# Fitting a minibinder to an arginine-rich face of a DUF6922 protein

A surface that mixes oily side chains with arginines asks two things of a binder. The leucines, valine and tryptophans need nonpolar cover, while the positive charges among them need partners or continued access to water. That was the problem posed by this site on a DUF6922 domain-containing protein from Chloroflexota, and the starting design was a helical minibinder of 78 residues.

Target sequence: MSKLTNREREATTAAGIPRRLAACFQEYDLEQLDPEEHSDLILERTLAYGDRRALRWLWQRYRRDRVRAWVKRDGLRRLPWRRYTLWCVLLDLPRASHPRDEEQRIWPH

Starting binder: SAEAGIQKVVFLAKEAAPEISDEEELAERVSEIINLIMDAGEDMGLDFSGVDYDAAAEELEDERVRRLFREVIRRRAQ

This is the structural model for those sequences.
């Protein structure tokens, strides 16, 4: 992007992603992200590290049910434990056991 | 509902309290729980203005958590 004057006033990428989210996506070009195609990545990073403005956009763009579905499917594996726990309670999801409960079962060795 | 949202805050705060002995770390966690839950609720259309925060605070048995809860709610009202 060579000129950002008007886009800075609007504060979003061409696909509608708030530029303030860039801190959550430092290894990616935010201009290349699409909310439909890259929804899993955007959900992961925003739920894990997003501030209020980022999360407000997330709720508005994806709605509660889509976010709930993602947390149910991937939240335990992808999110920091404290965030995962909070989102499960907020979204009326049962929490899975903490990953640190591993090795209570018989190990292969 | 807004009351259900506050009950989620109370639940999470009760669960966190015995795991955190450091006062500063506890303050950060209580603030995080309250702000993320209530911010999300407001951003999804809930109105917390009618909630009985004193009743909610009294459900918190840990005095540190009760004090921190009241402080964060007071700051949000500003």
């Amino acid at each position: 992007m060579s000129k950002l004057t008007n886009r800075e006033r609007e504060a979003t990428t061409a696909a509608g992603i708030p530029r303030r989210l860039a801190a959550c996506f430092q290894e990616y070009d935010l201009e290349q992200l699409d909310p439909e195609e890259h929804s899993d990545l955007i959900l992961e990073r925003t739920l894990a590290y997003g501030d209020r403005r980022a999360l407000r956009w997330l709720w508005q763009r994806y709605r509660r049910d889509r976010v709930r579905a993602w947390v149910k499917r991937d939240g335990l594996r992808r999110l920091p434990w404290r965030r995962y726990t909070l989102w499960c309670v907020l979204l009326d999801l049962p929490r899975a056991s903490h990953p640190r409960d591993e090795e209570q079962r018989i190990w292969p060795h | 509902s807004a009351e259900a949202g506050i009950q989620k805050v109370v639940f999470l705060a009760k669960e966190a309290a015995p795991e955190i002995s450091d006062e500063e770390e506890l303050a950060e966690r209580v603030s995080e729980i309250i702000n993320l839950i209530m911010d999300a609720g407001e951003d999804m259309g809930l109105d917390f203005s009618g909630v009985d925060y004193d009743a909610a605070a009294e459900e918190l048995e840990d005095e540190r958590v009760r004090r921190l809860f009241r402080e964060v709610i007071r700051r949000r009202a500003q």

The structures described here were computed, and every change in binding is a prediction rather than a measurement.

The binder's first helix lay against target L86 and V89 and reached D92 and R95 in the loop beyond. Its second helix ran from target R82 and R83, across L86, L90 and W59, to R52, R56 and R64. Below, residues numbered 44 or lower are the binder's, and those numbered 50 or higher are the target's. Each mutant was made from, and compared with, the parent, meaning the leading design at that point.

1. D39→E was predicted to be very harmful. In the second helix, aspartate had rested against target R52 and formed a salt bridge with it, and glutamate did the same. Elsewhere, binder L12 lost touch with L86 and L36 with R83. The extra methylene may have nudged the binder out of position, but the contacts hardly explained so large a penalty. The edit was dropped.

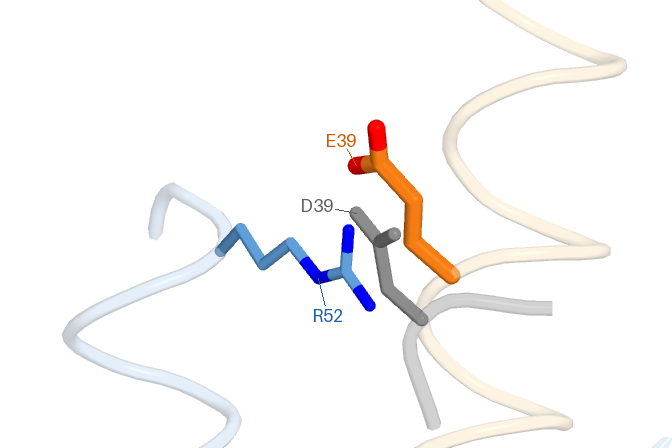
D39→E beside target R52, with the old side chain in gray, the new one in orange and target residues in blue. In every panel, a dashed line is a polar contact in that particular model; the description keeps to bonds found in a majority of the models.

2. K8→Q/L12→F made the binder much less likely to bind, by the model. In the first helix, K8 had formed a salt bridge with target D92 and a hydrogen bond to the backbone of L90; glutamine kept only the contact with V89. Phenylalanine left the leucine's place on L86 and V89 for W81, R82, T85 and W107, and the whole binder shifted. Lost charge, added bulk or both could have been responsible, and neither edit was kept.

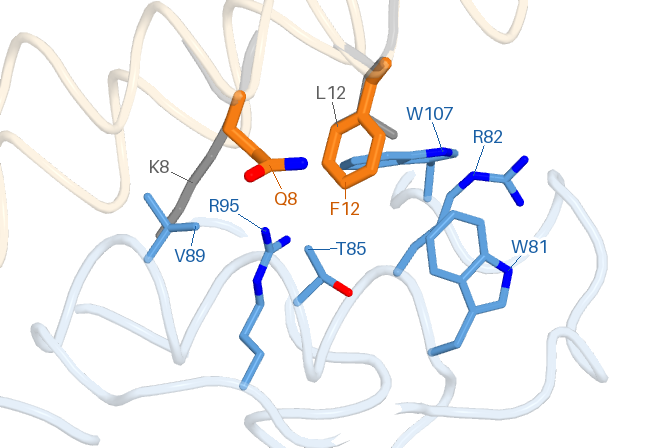
K8→Q/L12→F near target W81, R82, T85, V89, R95 and W107, with the old binder overlaid on the new pose.

3. With R29→E, predicted affinity was lower. The second-helix arginine had leaned against target R82 despite their like charges. Glutamate removed that repulsion but only grazed R82, which suggested that covering this part of the target mattered more than correcting the charge. The starting design remained the parent.

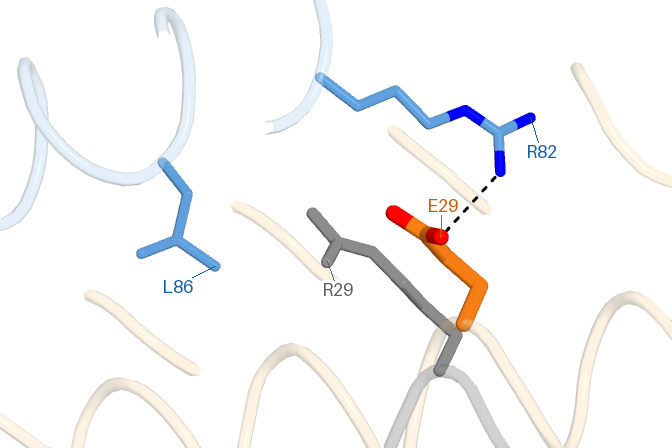
R29→E with target R82 and L86.

4. R29→W/M44→E was computed to be favorable. Tryptophan lay against both target R82 and L86, offering a broad surface with no positive charge. Farther along the helix, methionine had simply touched W59 and R64, whereas glutamate hydrogen-bonded to W59 and formed a salt bridge with R64. Both changes made chemical sense, though this mutant could not divide the credit. It became the new parent.

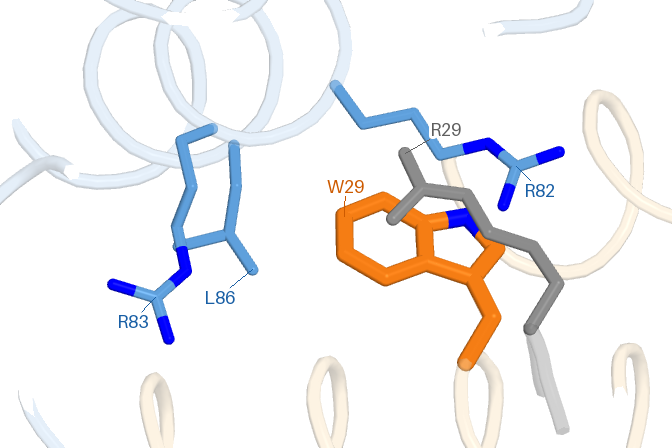
R29→W with target R82, R83 and L86.

5. E32→Q was predicted to be harmless, though no improvement. The second helix traded a salt bridge with target R83 for a hydrogen bond to the same residue. A neutral polar partner apparently served this arginine about as well as a charged one. The parent kept its glutamate.

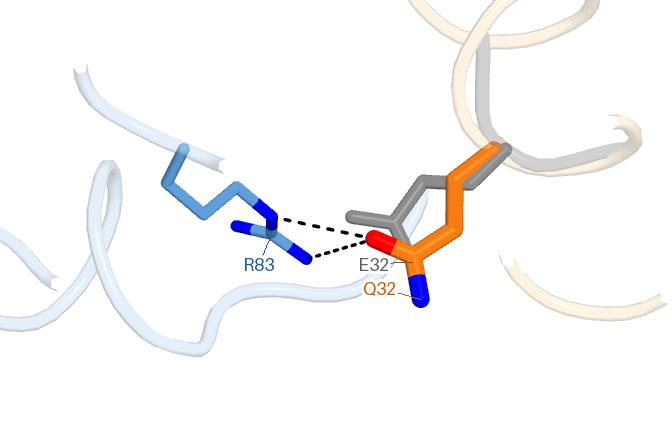
E32→Q beside target R83.

6. Predicted affinity was about the same after E15→L. The first-helix glutamate had paired with R95 in the target's loop, which leucine scarcely reached. That salt bridge seemed to be worth little, as is often the case where water competes for both charges. The edit was not carried forward.

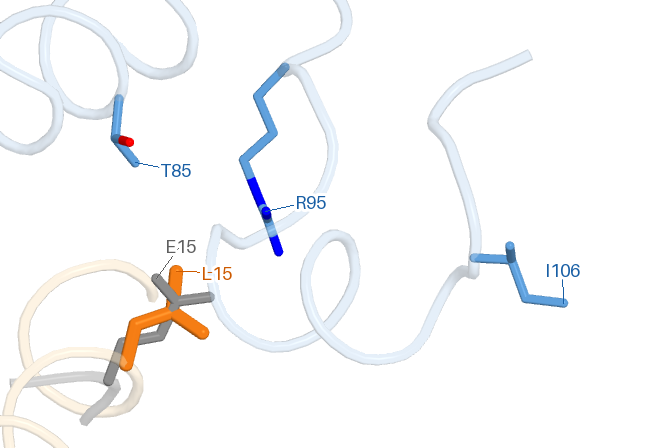
E15→L with target T85, R95 and I106.

7. W29→E was computed to be unfavorable. This time glutamate did form a salt bridge with target R82, but the tryptophan's close fit against R82 and L86 was gone. Glutamate had now fared worse than both arginine and tryptophan here, pointing to a need for a large contact surface. W29 stayed.

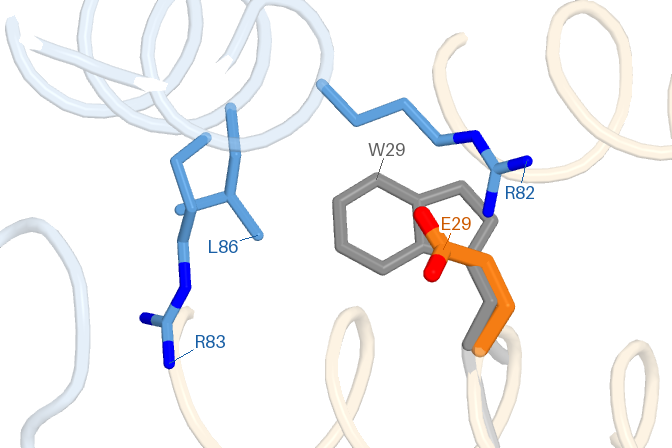
W29→E with target R82, R83 and L86.

8. E19→V left the binder about as likely to bind, by the model. Neither side chain, at this position in the first helix, made lasting contact with the target, so there was little to gain or lose. The parent was unchanged.

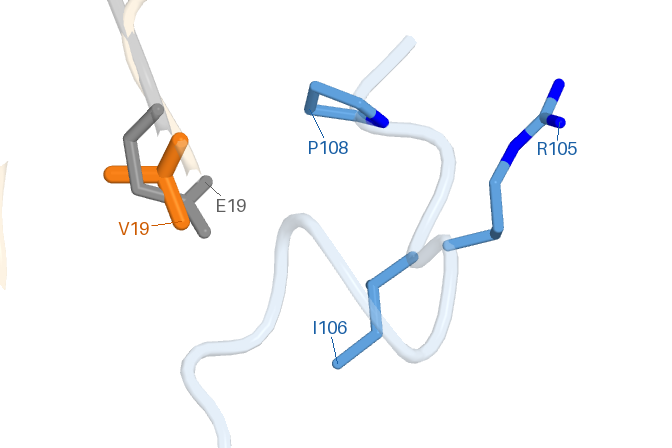
E19→V with target R105, I106 and P108.

9. A40→V was predicted to be helpful. Alanine in the second helix already touched target W59 and L90, and valine met the same residues with two more methyl groups, probably filling the nonpolar space between them more snugly. Nearby, binder L36 gained contact with L90, and D43 settled against R56 and hydrogen-bonded to Q60. This mutant took over as the parent.

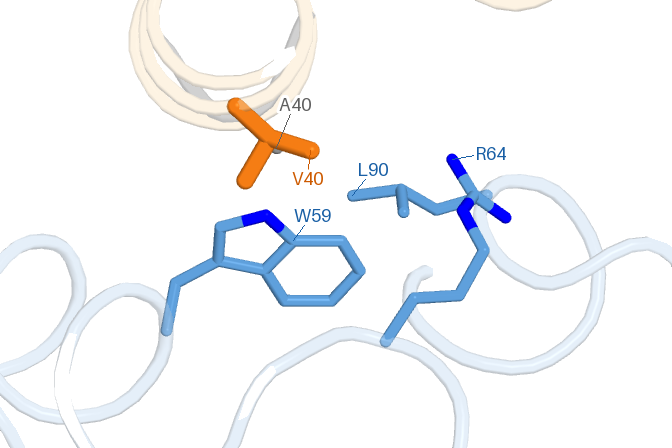
A40→V with target W59, R64 and L90.

10. For L36→T/V40→A, predicted affinity was lower. Leucine had reached target L55, L86, W87 and L90, while threonine touched only L86 and W87. The return to alanine at position 40 kept W59 but also gave up L90. Both edits took nonpolar bulk from the middle of the interface, and the second undid the previous gain. The pair was discarded.

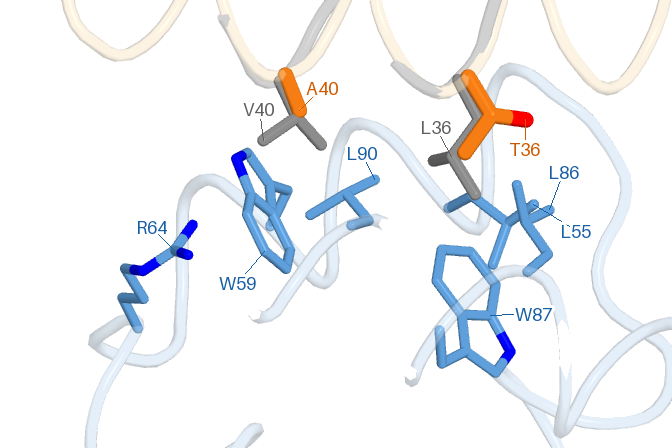
L36→T/V40→A with target L55, W59, R64, L86, W87 and L90.

11. The W29→Y/D39→W mutant was less likely to bind, by the model. Tyrosine stayed against target R82 and hydrogen-bonded to its backbone, but no longer covered L86. Tryptophan at position 39 spread over D51, R52 and L55, at the price of the aspartate's salt bridges with R52 and R56. Either trade could have been a poor one, and neither was adopted.

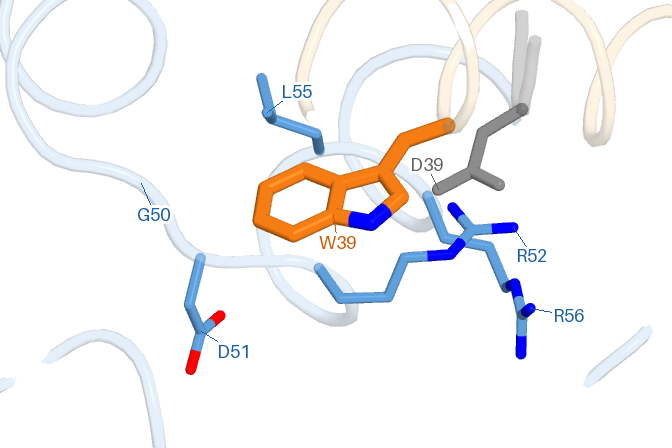
D39→W with target G50, D51, R52, L55 and R56.

12. E44→F was computed to be strongly unfavorable. Phenylalanine lay against target W59, R64 and L91, but could not replace the glutamate's salt bridge with R64. Binder K8 also lost its hydrogen bond to the L90 backbone. The likely lesson was that this spot suited a carboxylate better than a bulky ring, so E44 was retained.

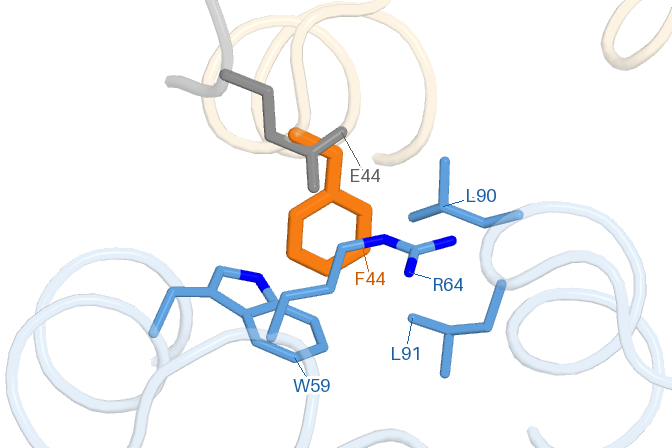
E44→F near target W59, R64, L90 and L91, with the old binder overlaid on the new pose.

13. E25→Q/I37→L was predicted to be harmful. Both edits were in the second helix. Glutamine lost the salt bridge with target R82 and found no stable substitute, while leucine kept the isoleucine's contact with L90 but not with L86. Two conservative swaps each removed an interaction, and their costs could not be separated. The parent stood.

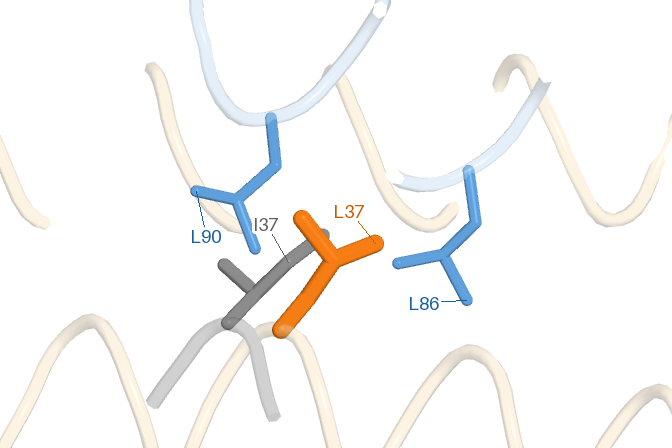
I37→L with target L86 and L90.

14. After F11→R/L12→V, the binder was far less likely to bind, by the model. In the parent, F11 had rested on target V89 and R95, and L12 on T85, L86 and V89. The mutant could not be placed reliably, so its contacts were unknown. Putting a positive charge near R95 and shortening the neighboring leucine may have undermined the first helix's hold. Both edits were rejected.

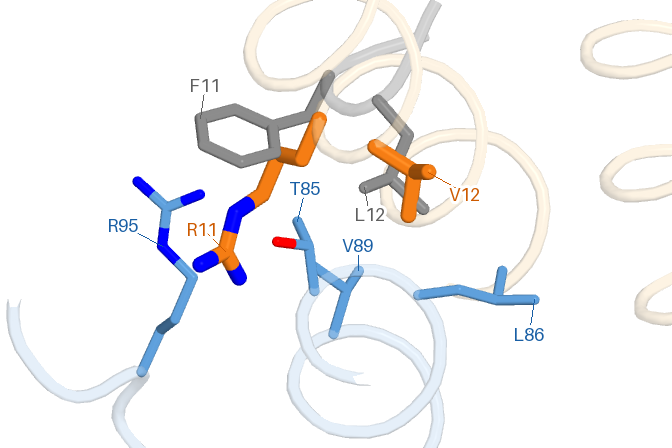
F11→R/L12→V with target T85, L86, V89 and R95.

15. D39→E, tried again in the current parent, gave much lower predicted affinity. Aspartate had formed salt bridges with both target R52 and R56; glutamate kept the bridge to R56 but merely touched R52. Binder E42 and D43 also lost interactions with R56. With the same charge faring badly in two backgrounds, side-chain length looked like the problem. D39 stayed.

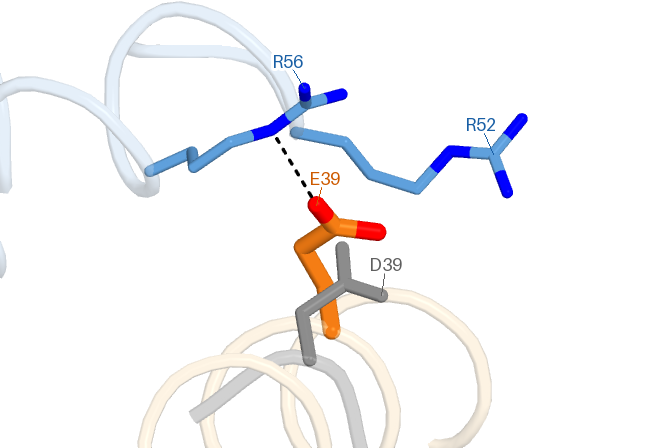
D39→E with target R52 and R56.

16. L36→T alone was computed to be roughly neutral. Threonine again kept target L86 and W87 while letting go of L55 and L90, and binder E44 gained interactions with W59 and R64, perhaps in compensation. This pointed to V40→A as the main cost in mutant 10. Having brought no gain, the threonine was not kept.

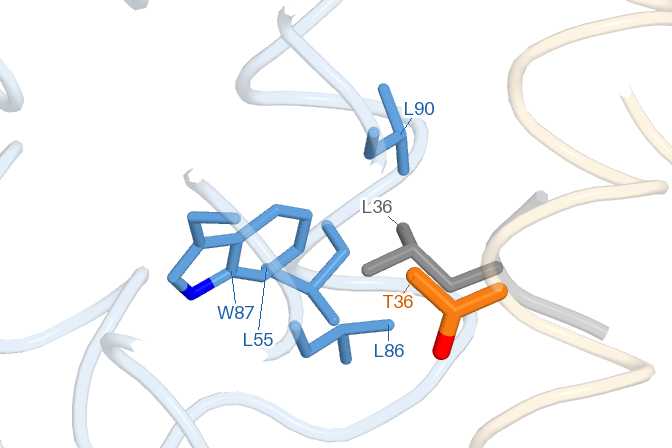
L36→T with target L55, L86, W87 and L90.

17. W29→F/E44→A was predicted to be severely harmful. Like tyrosine, phenylalanine touched target R82 without reaching L86. Alanine lost both the contact with W59 and the salt bridge with R64. The result fitted the earlier losses at each position, without showing which weighed more here. The parent kept both residues.

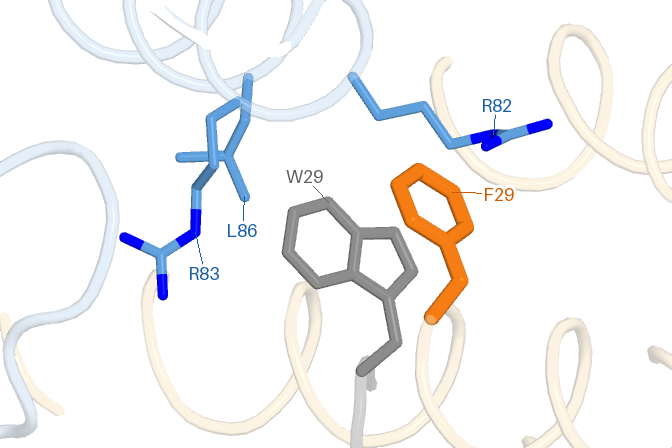
W29→F with target R82, R83 and L86.

18. Predicted affinity was far lower for K8→L/E25→M. No dependable bound structure emerged, so any explanation had to come from the parent. There, K8 had engaged target D92 and the L90 backbone, and E25 had paired with R82. Nonpolar side chains could make none of those polar interactions. Neither edit went forward.

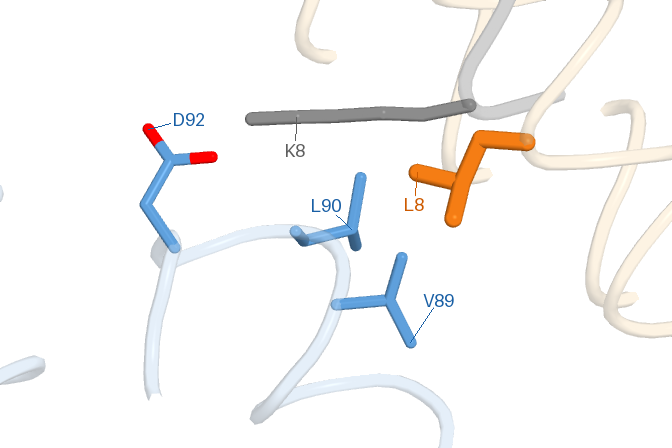
K8→L with target V89, L90 and D92.

19. E25→Q/V40→I was computed to be highly unfavorable. Glutamine once more lost the salt bridge with target R82. Isoleucine kept W59 and L90 and reached W87 as well. The penalty exceeded that of mutant 13, which shared E25→Q, hinting that isoleucine crowded the site, although neither edit was tested alone. The parent was left as it was.

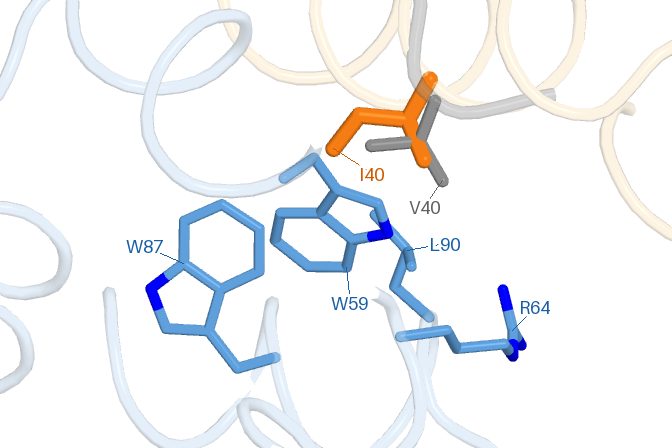
V40→I with target W59, R64, W87 and L90.

The best design overall was mutant 9, carrying R29→W/A40→V/M44→E. It was far more likely to bind than the starting design, by the model, and its interface was predicted with confidence.

Final binder: SAEAGIQKVVFLAKEAAPEISDEEELAEWVSEIINLIMDVGEDEGLDFSGVDYDAAAEELEDERVRRLFREVIRRRAQ

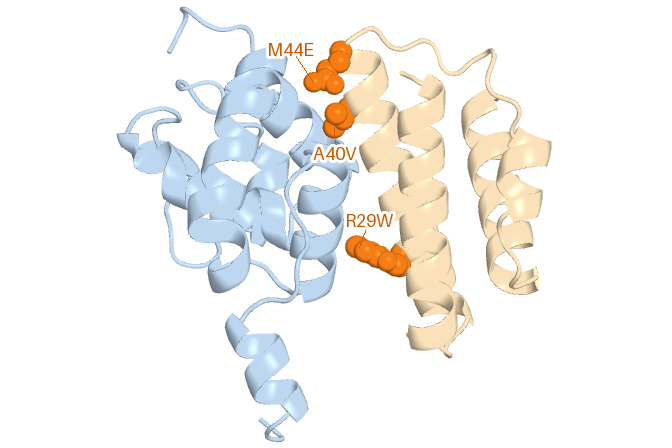
The final complex, with the target in pale blue, the binder in pale orange and the side chains that differ from the start as orange spheres.

For this target, the predictions favored fitted nonpolar surfaces alongside precisely placed acids. The clearest preferences were on the binder's second helix: tryptophan at 29 to cover target R82 and L86, valine at 40 against W59 and L90, the short aspartate at 39 for R52 and R56, and glutamate at 44 for R64. They also favored keeping K8 for target D92 and the L90 backbone, E25 for R82, and nonpolar F11, L12 and I37 over the patch around L86, V89 and L90, although these residues were only ever changed in pairs. Binder positions 15, 19, 32 and 36 each tolerated the substitution tried there.

The predictions argued against lengthening the acid at 39, shrinking the valine at 40, and putting a bulky ring in place of the acid at 44. They also warned against answering every arginine with a negative charge: at position 29, a broad aromatic surface was predicted to serve better than a salt bridge.